The target is Complex III subunit VII.

Target sequence: MEPFHRVVGSWYRKQVQKELVKYGLRYDDLLDPKMNLDVKEALNRLPQREVDLRNQRIKRAIDISQKHTELPDELKKLQTPFNFYLKPVVEKIEAENAERAELGTGKPYDRQIP

Starting minibinder: SHHFYHHMGDEELVLVYLIFAPPLFLEFLFKFMAKNGLDPESEEDLTKAYKLISKKEAIEYIERKLQ

Predicted structure:
């Protein structure tokens, strides 16, 4: 039972959503491959088209921020800030790493060998 | 890498800390609210407090706690 946190939590999610939409960002766009090796590997697995779109969103957000403005309202309505496109890939990588740690240092399968 | 954080002012950097340090941000916000008689169980007061706080001070608070 969480009566104290329900209002703050709901408000907080809405506030994060509002801020992401201002810059046309997704939550996962802010995950940093320099700070997290699983994010780095997830980006290596992501289709190149999706990586390019991520990079374009970040470039646009930097430009908007430097100009001290926001996305036009019409574009804000089209945003999907909580499309967590990296999360499932990171979770798979974490599961794979946990399996390797349990099984020791056996030879891993090459994921790209036909 | 040209990540968003490295190019941003205080208003935009707050977004980073909203995502990566929610408990610390909320601690700063609730302290402000107590000083100003705002109710943390009110969405209206939460939004009011968020608009009134100095984002620079919030960032400094969080960074000091994270060291």
């Amino acid at each position: 039972m969480e009566p104290f946190h329900r209002v703050v939590g709901s408000w907080y999610r809405k506030q994060v959503q509002k801020e992401l939409v201002k810059y046309g960002l997704r939550y996962d766009d802010l995950l940093d491959p320099k700070m997290n090796l699983d994010v780095k590997e997830a980006l290596n697995r992501l289709p190149q088209r999706e990586v390019d779109l991520r990079n374009q969103r970040i470039k646009r957000a930097i430009d908007i921020s430097q100009k001290h403005t926001e996305l036009p309202d019409e574009l804000k309505k089209l945003q999907t800030p909580f499309n967590f496109y990296l999360k499932p890939v990171v979770e798979k990588i974490e599961a794979e790493n946990a399996e390797r740690a349990e099984l020791g240092t056996g030879k891993p399968y090459d994921r790209q060998i036909p | 890498s040209h990540h968003f954080y490295h190019h941003m002012g205080d208003e935009e950097l707050v977004l980073v800390y909203l995502i990566f340090a929610p408990p610390l941000f909320l601690e700063f916000l609730f302290k402000f609210m107590a000083k100003n008689g705002l109710d943390p169980e009110s969405e209206e007061d939460l939004t009011k407090a968020y608009k009134l706080i100095s984002k620079k001070e919030a960032i400094e608070y969080i960074e000091r706690k994270l060291q």

Every structure and effect described here comes from computational prediction, not from measurement.

## Variant 1: E43V

The predicted verdict on E43V was a large loss. Glu43, in binder helix 4, had rested against target Trp11 and formed a salt bridge with target Lys14. With valine there, the binder could not be placed reliably, so there were no new contacts to read. Valine is short and uncharged, which makes loss of the charge pair a plausible cause. The starting design remained the parent.

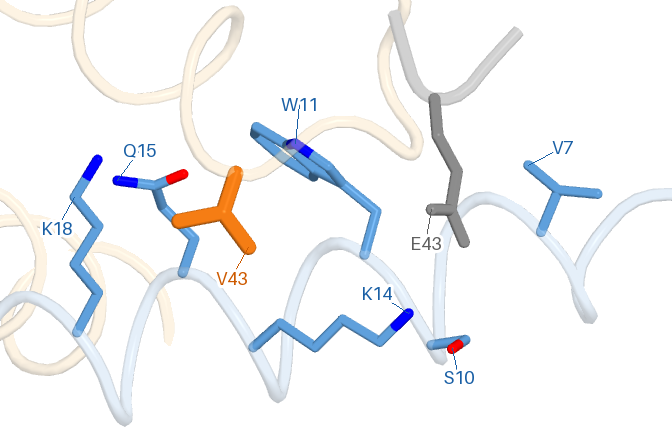
E43V laid onto the parent's pose near target Trp11 and Lys14, with the old side chain gray, the new one orange and target residues blue. The close-ups each come from a single predicted structure, whose polar contacts are dashed; the text counts only contacts that most of the models share.

## Variant 2: L15Y

As a result of L15Y, predicted affinity decreased. Leu15, in binder helix 2, had sat against target Glu19, Leu20, Tyr23 and Leu30, and tyrosine kept only the Glu19 contact. Its bulky ring and polar hydroxyl probably fitted this largely nonpolar site less well, and the substitution was dropped.

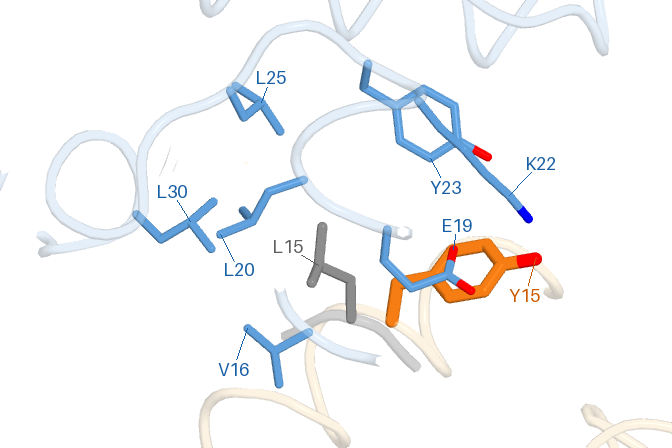
L15Y among target Glu19, Leu20, Tyr23 and Leu30.

## Variant 3: H3V

Due to H3V, the modelled interaction was reinforced. His3, in binder helix 1, had hydrogen-bonded to the backbone of target Leu30 and Leu31. Valine instead met target Ile62, while binder His2 picked up contacts with target Asp29, Leu30 and Asp32. The gain may have come from adding a hydrophobic contact while a neighbor covered the vacated patch. This variant became the parent.

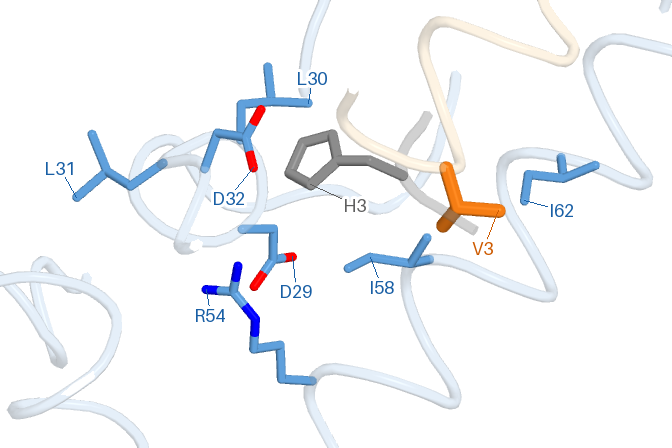
H3V with target Leu30, Leu31, Asp32 and Ile62.

## Variant 4: E12L

The binder bearing E12L was predicted to stick to the target better than the parent. Glu12, in binder helix 2, had touched only target Tyr23 in the parent, whereas leucine nestled among Tyr23, Ala61, Ile62 and Ser65. The backbones of binder His7 and Gly9 also gained hydrogen bonds to target Gln66 and Ser65, although binder His2 lost its recent contacts. This patch apparently suited a hydrophobic side chain better than a carboxylate, which is costly to bury. E12L was carried forward with H3V.

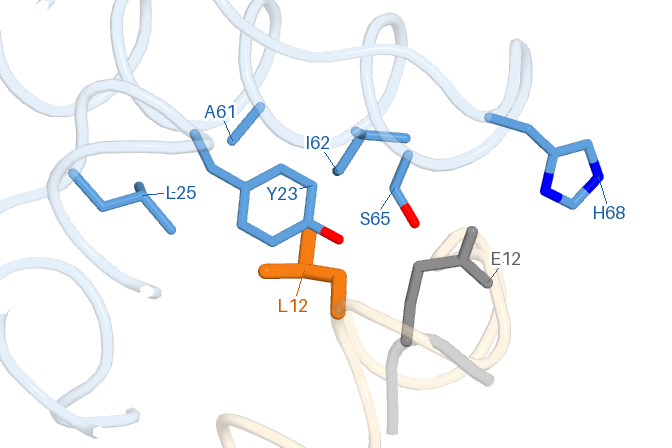
E12L beside target Tyr23, Ala61, Ile62 and Ser65.

## Variant 5: L26M

For L26M, the computed verdict was neutral. Leu26, in binder helix 3, had leaned on target Val8, and methionine reached target Trp11 instead. Exchanging one hydrophobic contact for another looked like an even trade, and the parent kept leucine.

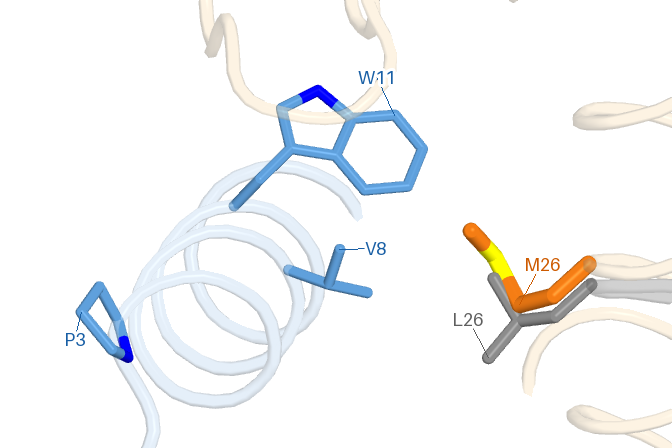
L26M near target Val8 and Trp11.

## Variant 6: L15R

With L15R, predicted affinity fell sharply. Binder Leu15 had contacted target Glu19 and Leu20 in the parent. Arginine made a salt bridge with Glu19 and touched target Tyr23, but it gave up Leu20 and brought a positive charge close to target Lys22. The salt bridge presumably could not repay the lost packing and the repulsion, so leucine stayed.

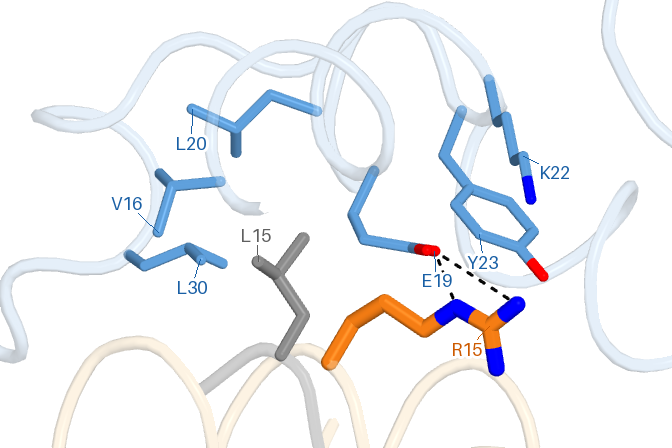
L15R with target Glu19, Leu20, Lys22 and Tyr23.

## Variant 7: E11L+L46E

Due to E11L+L46E, the modelled interaction was severely undermined. Glu11, in binder helix 2, had hydrogen-bonded to target His68, and Leu46, in helix 4, had covered target Val8 and Trp11. No dependable binding arrangement emerged for the variant, and it was discarded. Putting a charge against that hydrophobic surface is a reasonable suspect, but neither substitution was tried alone.

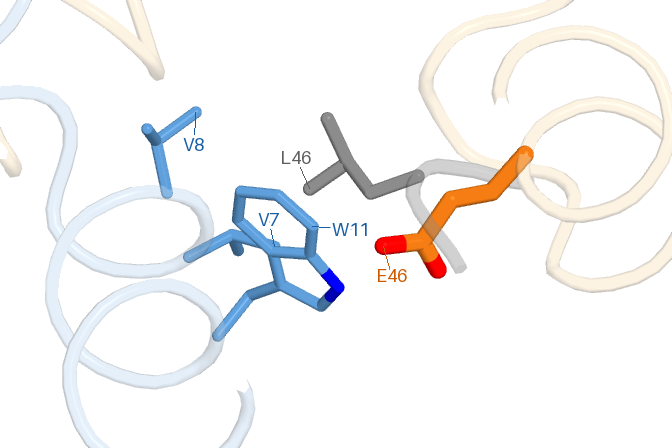
L46E laid onto the parent's pose near target Val7, Val8 and Trp11.

## Variant 8: P23H

The binder bearing P23H was expected to hold the target about as well as the parent. Neither proline nor histidine at this position in binder helix 3 made a lasting contact with the target, which probably explains the indifference. Proline was retained.

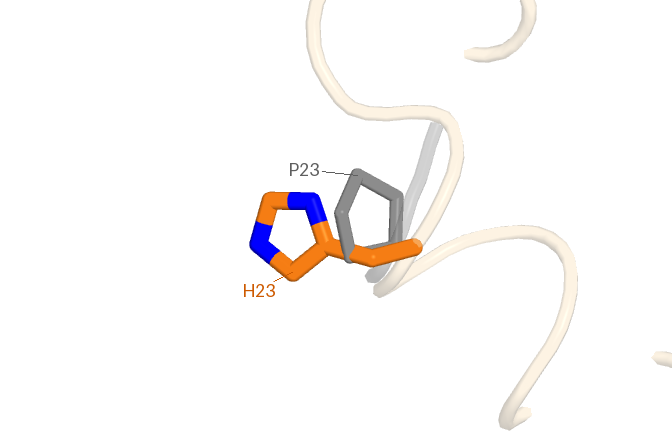
P23H, with no target residue close enough to be drawn.

## Variant 9: Y5L+F20H

Y5L+F20H came out neutral in the prediction. Tyr5, in binder helix 1, had only grazed target Asp32, and leucine found no consistent partner. Phe20, in binder helix 2, had lain against target Leu30 and Leu31, while histidine hydrogen-bonded to the Leu30 backbone. That polar contact may have offset the lost packing, though the two substitutions could not be separated. Neither was kept.

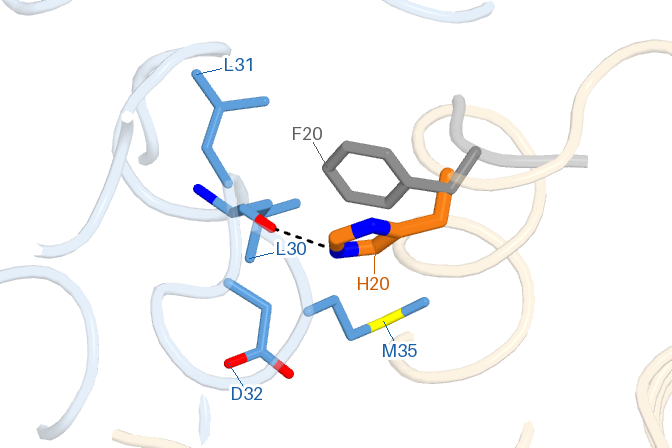
F20H beside target Leu30, Leu31 and Asp32.

## Variant 10: H2W+H7I

After H2W+H7I, predicted affinity held. His2, near the binder's N terminus, had merely brushed the target, and tryptophan likewise only skimmed target Lys34. In binder helix 1, Ile7 preserved the backbone hydrogen bond to target Gln66 and added a contact with target Ile62. Other contacts came and went with no net benefit, and the parent was unchanged.

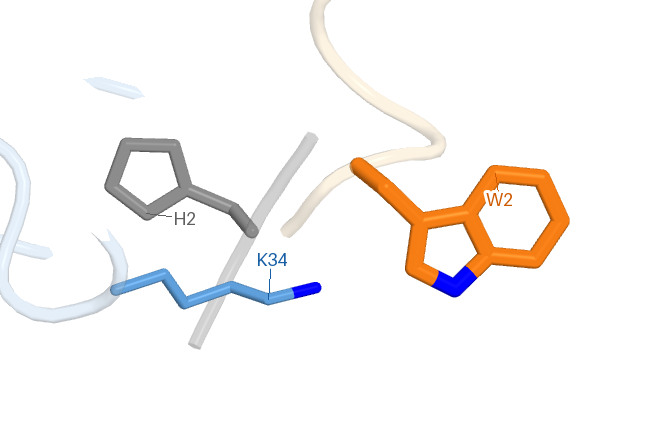
H2W near target Lys34, with the parent laid onto the variant's pose.

## Variant 11: I19V

I19V left the modelled interaction essentially undisturbed. Ile19, in binder helix 2, had touched target Val16 and Tyr27, and the smaller valine touched target Tyr27 and Leu30. Both side chains are branched and hydrophobic, and the site seemed able to accommodate either. Isoleucine stayed.

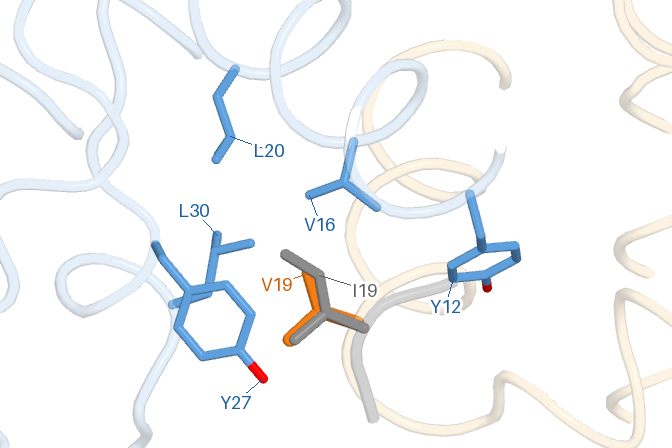
I19V among target Val16, Tyr27 and Leu30.

## Variant 12: L46N+T47Y

The binder bearing L46N+T47Y was predicted to stick about as well as the parent. In binder helix 4, Asn46 kept leucine's contact with target Trp11 but lost target Val8. Tyr47 replaced threonine's hydrogen bond to Trp11 with packing against that residue and target Gln15. The larger ring may have compensated for the missing leucine, or both changes may have been mild. The pair was not adopted.

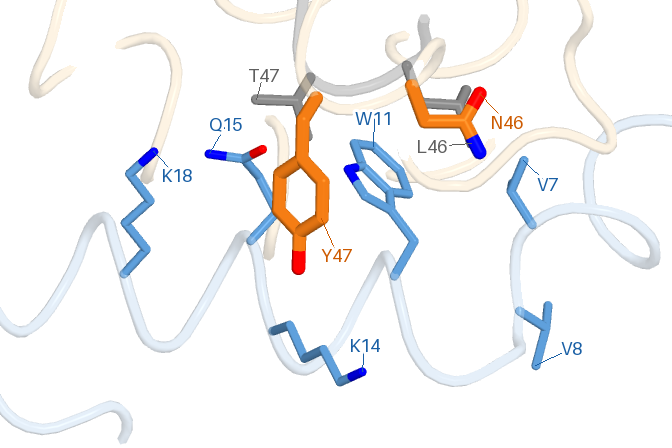
L46N+T47Y with target Val8, Trp11 and Gln15.

## Variant 13: L15K

The computed verdict on L15K was a large loss. Like arginine, lysine at binder position 15 paired with target Glu19, came close to target Lys22 and lost leucine's contact with target Leu20. It gained a hydrogen bond to target Tyr23, but the binder's backbone bonds to target Ser65 and Gln66 disappeared. Polar contacts again seemed a poor substitute for leucine's fit, and the parent stood.

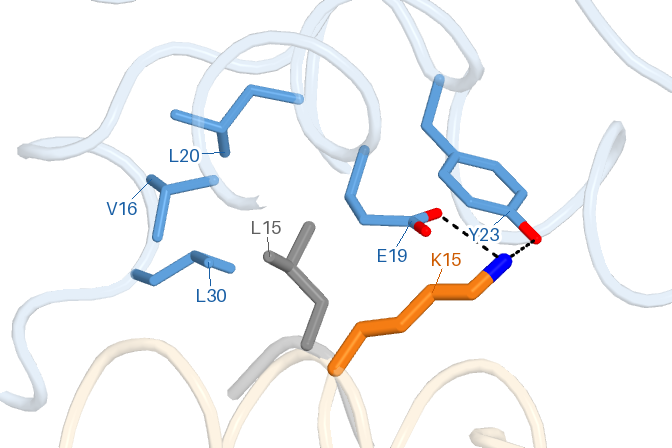
L15K near target Glu19, Leu20 and Tyr23.

## Variant 14: H7F

With H7F, predicted affinity stayed about level. Histidine and phenylalanine at this position in binder helix 1 made the same backbone hydrogen bond to target Gln66. A main-chain contact need not depend on the side chain, which also fits the earlier tolerance of isoleucine. His7 remained in the parent.

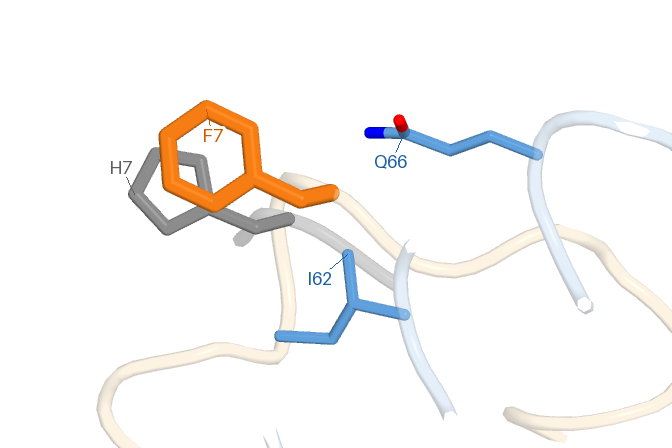
H7F beside target Ile62 and Gln66.

## Variant 15: L15E

Due to L15E, the modelled interaction was greatly weakened. Glutamate still touched target Glu19 and Leu20, as binder Leu15 had, and even hydrogen-bonded to the Leu20 backbone. However, it placed a negative charge next to that of Glu19. Since both charges and tyrosine had all fared worse, the site most likely favored a nonpolar side chain of moderate size. Leucine was kept.

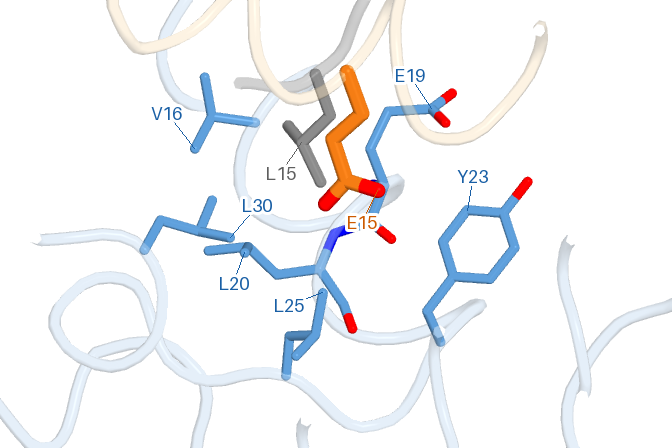
L15E among target Val16, Glu19, Leu20 and Tyr23.

## Variant 16: L18E+P22D

The binder bearing L18E+P22D was predicted to stick far worse than the parent. Leu18, in binder helix 2, had rested on target Tyr12 and Val16, and glutamate kept only the backbone hydrogen bond to Tyr12. In binder helix 3, Asp22 still touched Tyr12, as proline had. Lost hydrophobic packing and two acids near an aromatic ring could both have contributed, so neither substitution can be blamed alone. Both were dropped.

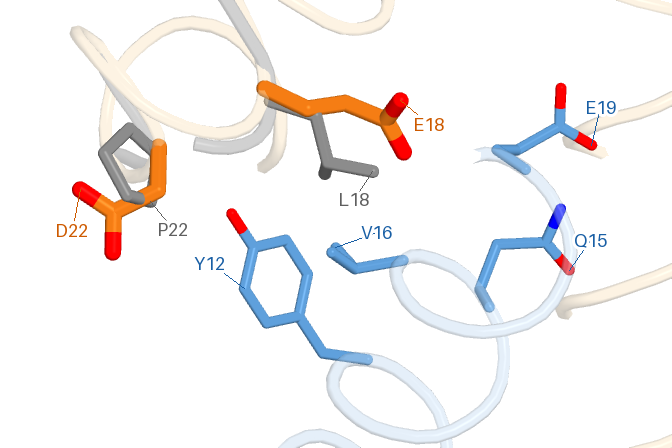
L18E+P22D near target Tyr12, Gln15 and Val16.

## Variant 17: E11D+E41D

For E11D+E41D, the predicted verdict was neutral. Binder Asp11 preserved glutamate's hydrogen bond to target His68, while position 41, in a binder loop, made only glancing contact around target Val7 before and after. Shortening these side chains while keeping their charge apparently mattered little, and the parent retained both glutamates.

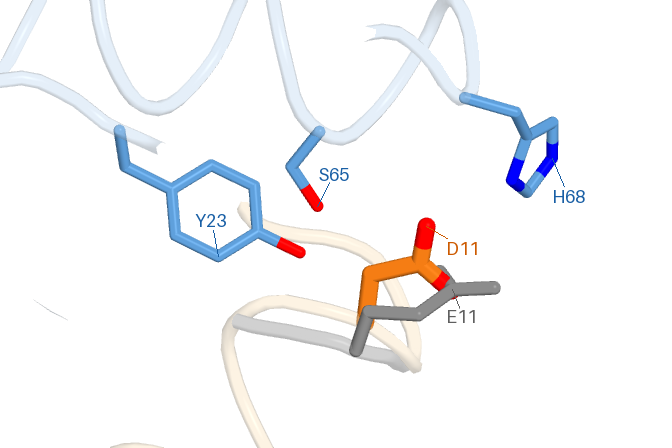
E11D with target Tyr23, Ser65 and His68.

## Variant 18: T47L

Following T47L, computed affinity held steady. Thr47, in binder helix 4, had hydrogen-bonded to target Trp11, and leucine lay against that residue instead. Tryptophan offers both a hydrogen-bond donor and a broad nonpolar face, so either kind of contact may have served. The substitution was not carried forward.

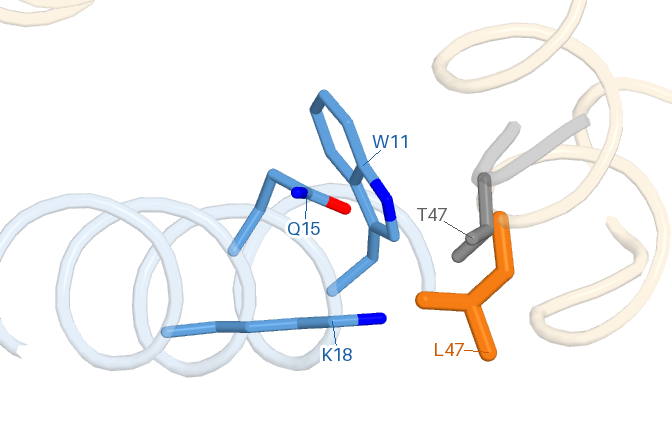
T47L beside target Trp11, Gln15 and Lys18.

## Variant 19: F20N+T47D

Due to F20N+T47D, the modelled interaction was strengthened. Where binder Phe20 had only packed against target Leu30 and Leu31, asparagine hydrogen-bonded to the backbone of target Leu30 and Asp32 and contacted Leu31, Asp32 and Met35. Binder Asp47 kept the hydrogen bond to target Trp11. Elsewhere, binder Tyr5 bonded to target Asp32 and binder Leu66 reached target Met35, while binder Pro22 lost target Tyr12.

A small amide is well suited to exposed loop backbone, which makes Asn20 a tempting explanation, but no variant isolated it. Both substitutions were kept.

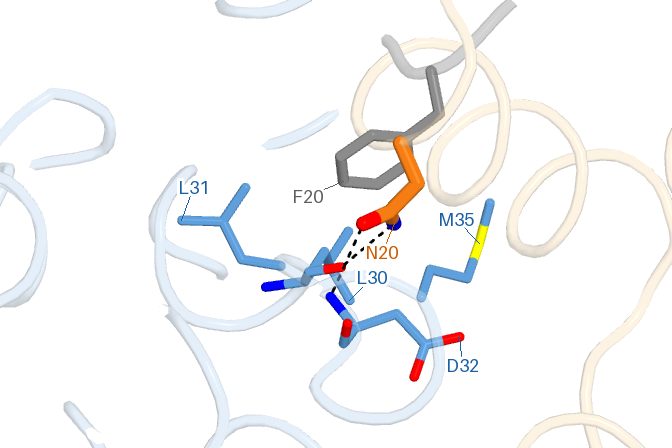
F20N with target Leu30, Leu31, Asp32 and Met35.

The best design overall carried H3V+E12L+F20N+T47D and was predicted to bind far better than the start, with a confidently modelled interface.

Final sequence: SHVFYHHMGDELLVLVYLINAPPLFLEFLFKFMAKNGLDPESEEDLDKAYKLISKKEAIEYIERKLQ

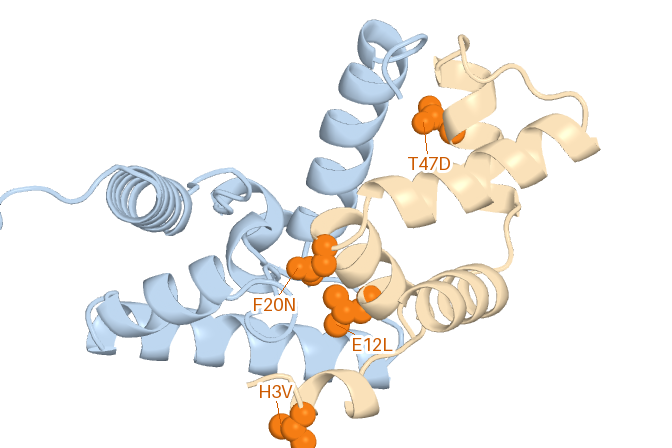
The whole final complex, with the target pale blue, the binder pale orange and the side chains that differ from the start as orange spheres.

Against this target, the predictions favored a hydrophobic face on binder helix 2: Leu12 against target Tyr23, Ala61 and Ile62, Leu15 against target Leu20, Leu18 against target Tyr12 and Val16, and isoleucine or valine at position 19 against target Tyr27. Valine was also preferred to histidine at binder position 3, although its direct contact did not persist in the final model. Binder Leu26, Leu29, Phe30 and Leu46 covered a second nonpolar patch at target Val8 and Trp11.

Polar side chains were favored at particular spots around those patches: binder Glu43 opposite target Lys14, and binder Asn20 against the backbone of target Leu30 and Asp32, the latter tested only together with Asp47. Binder positions 2, 7, 23 and 47 appeared tolerant of change.

The things to avoid, by these predictions, were a charge or tyrosine at binder position 15, valine in place of Glu43, and the pairs L18E+P22D and E11L+L46E, both of which introduced acids at hydrophobic contacts. Even a new salt bridge to target Glu19 did not make up for a well-fitted leucine.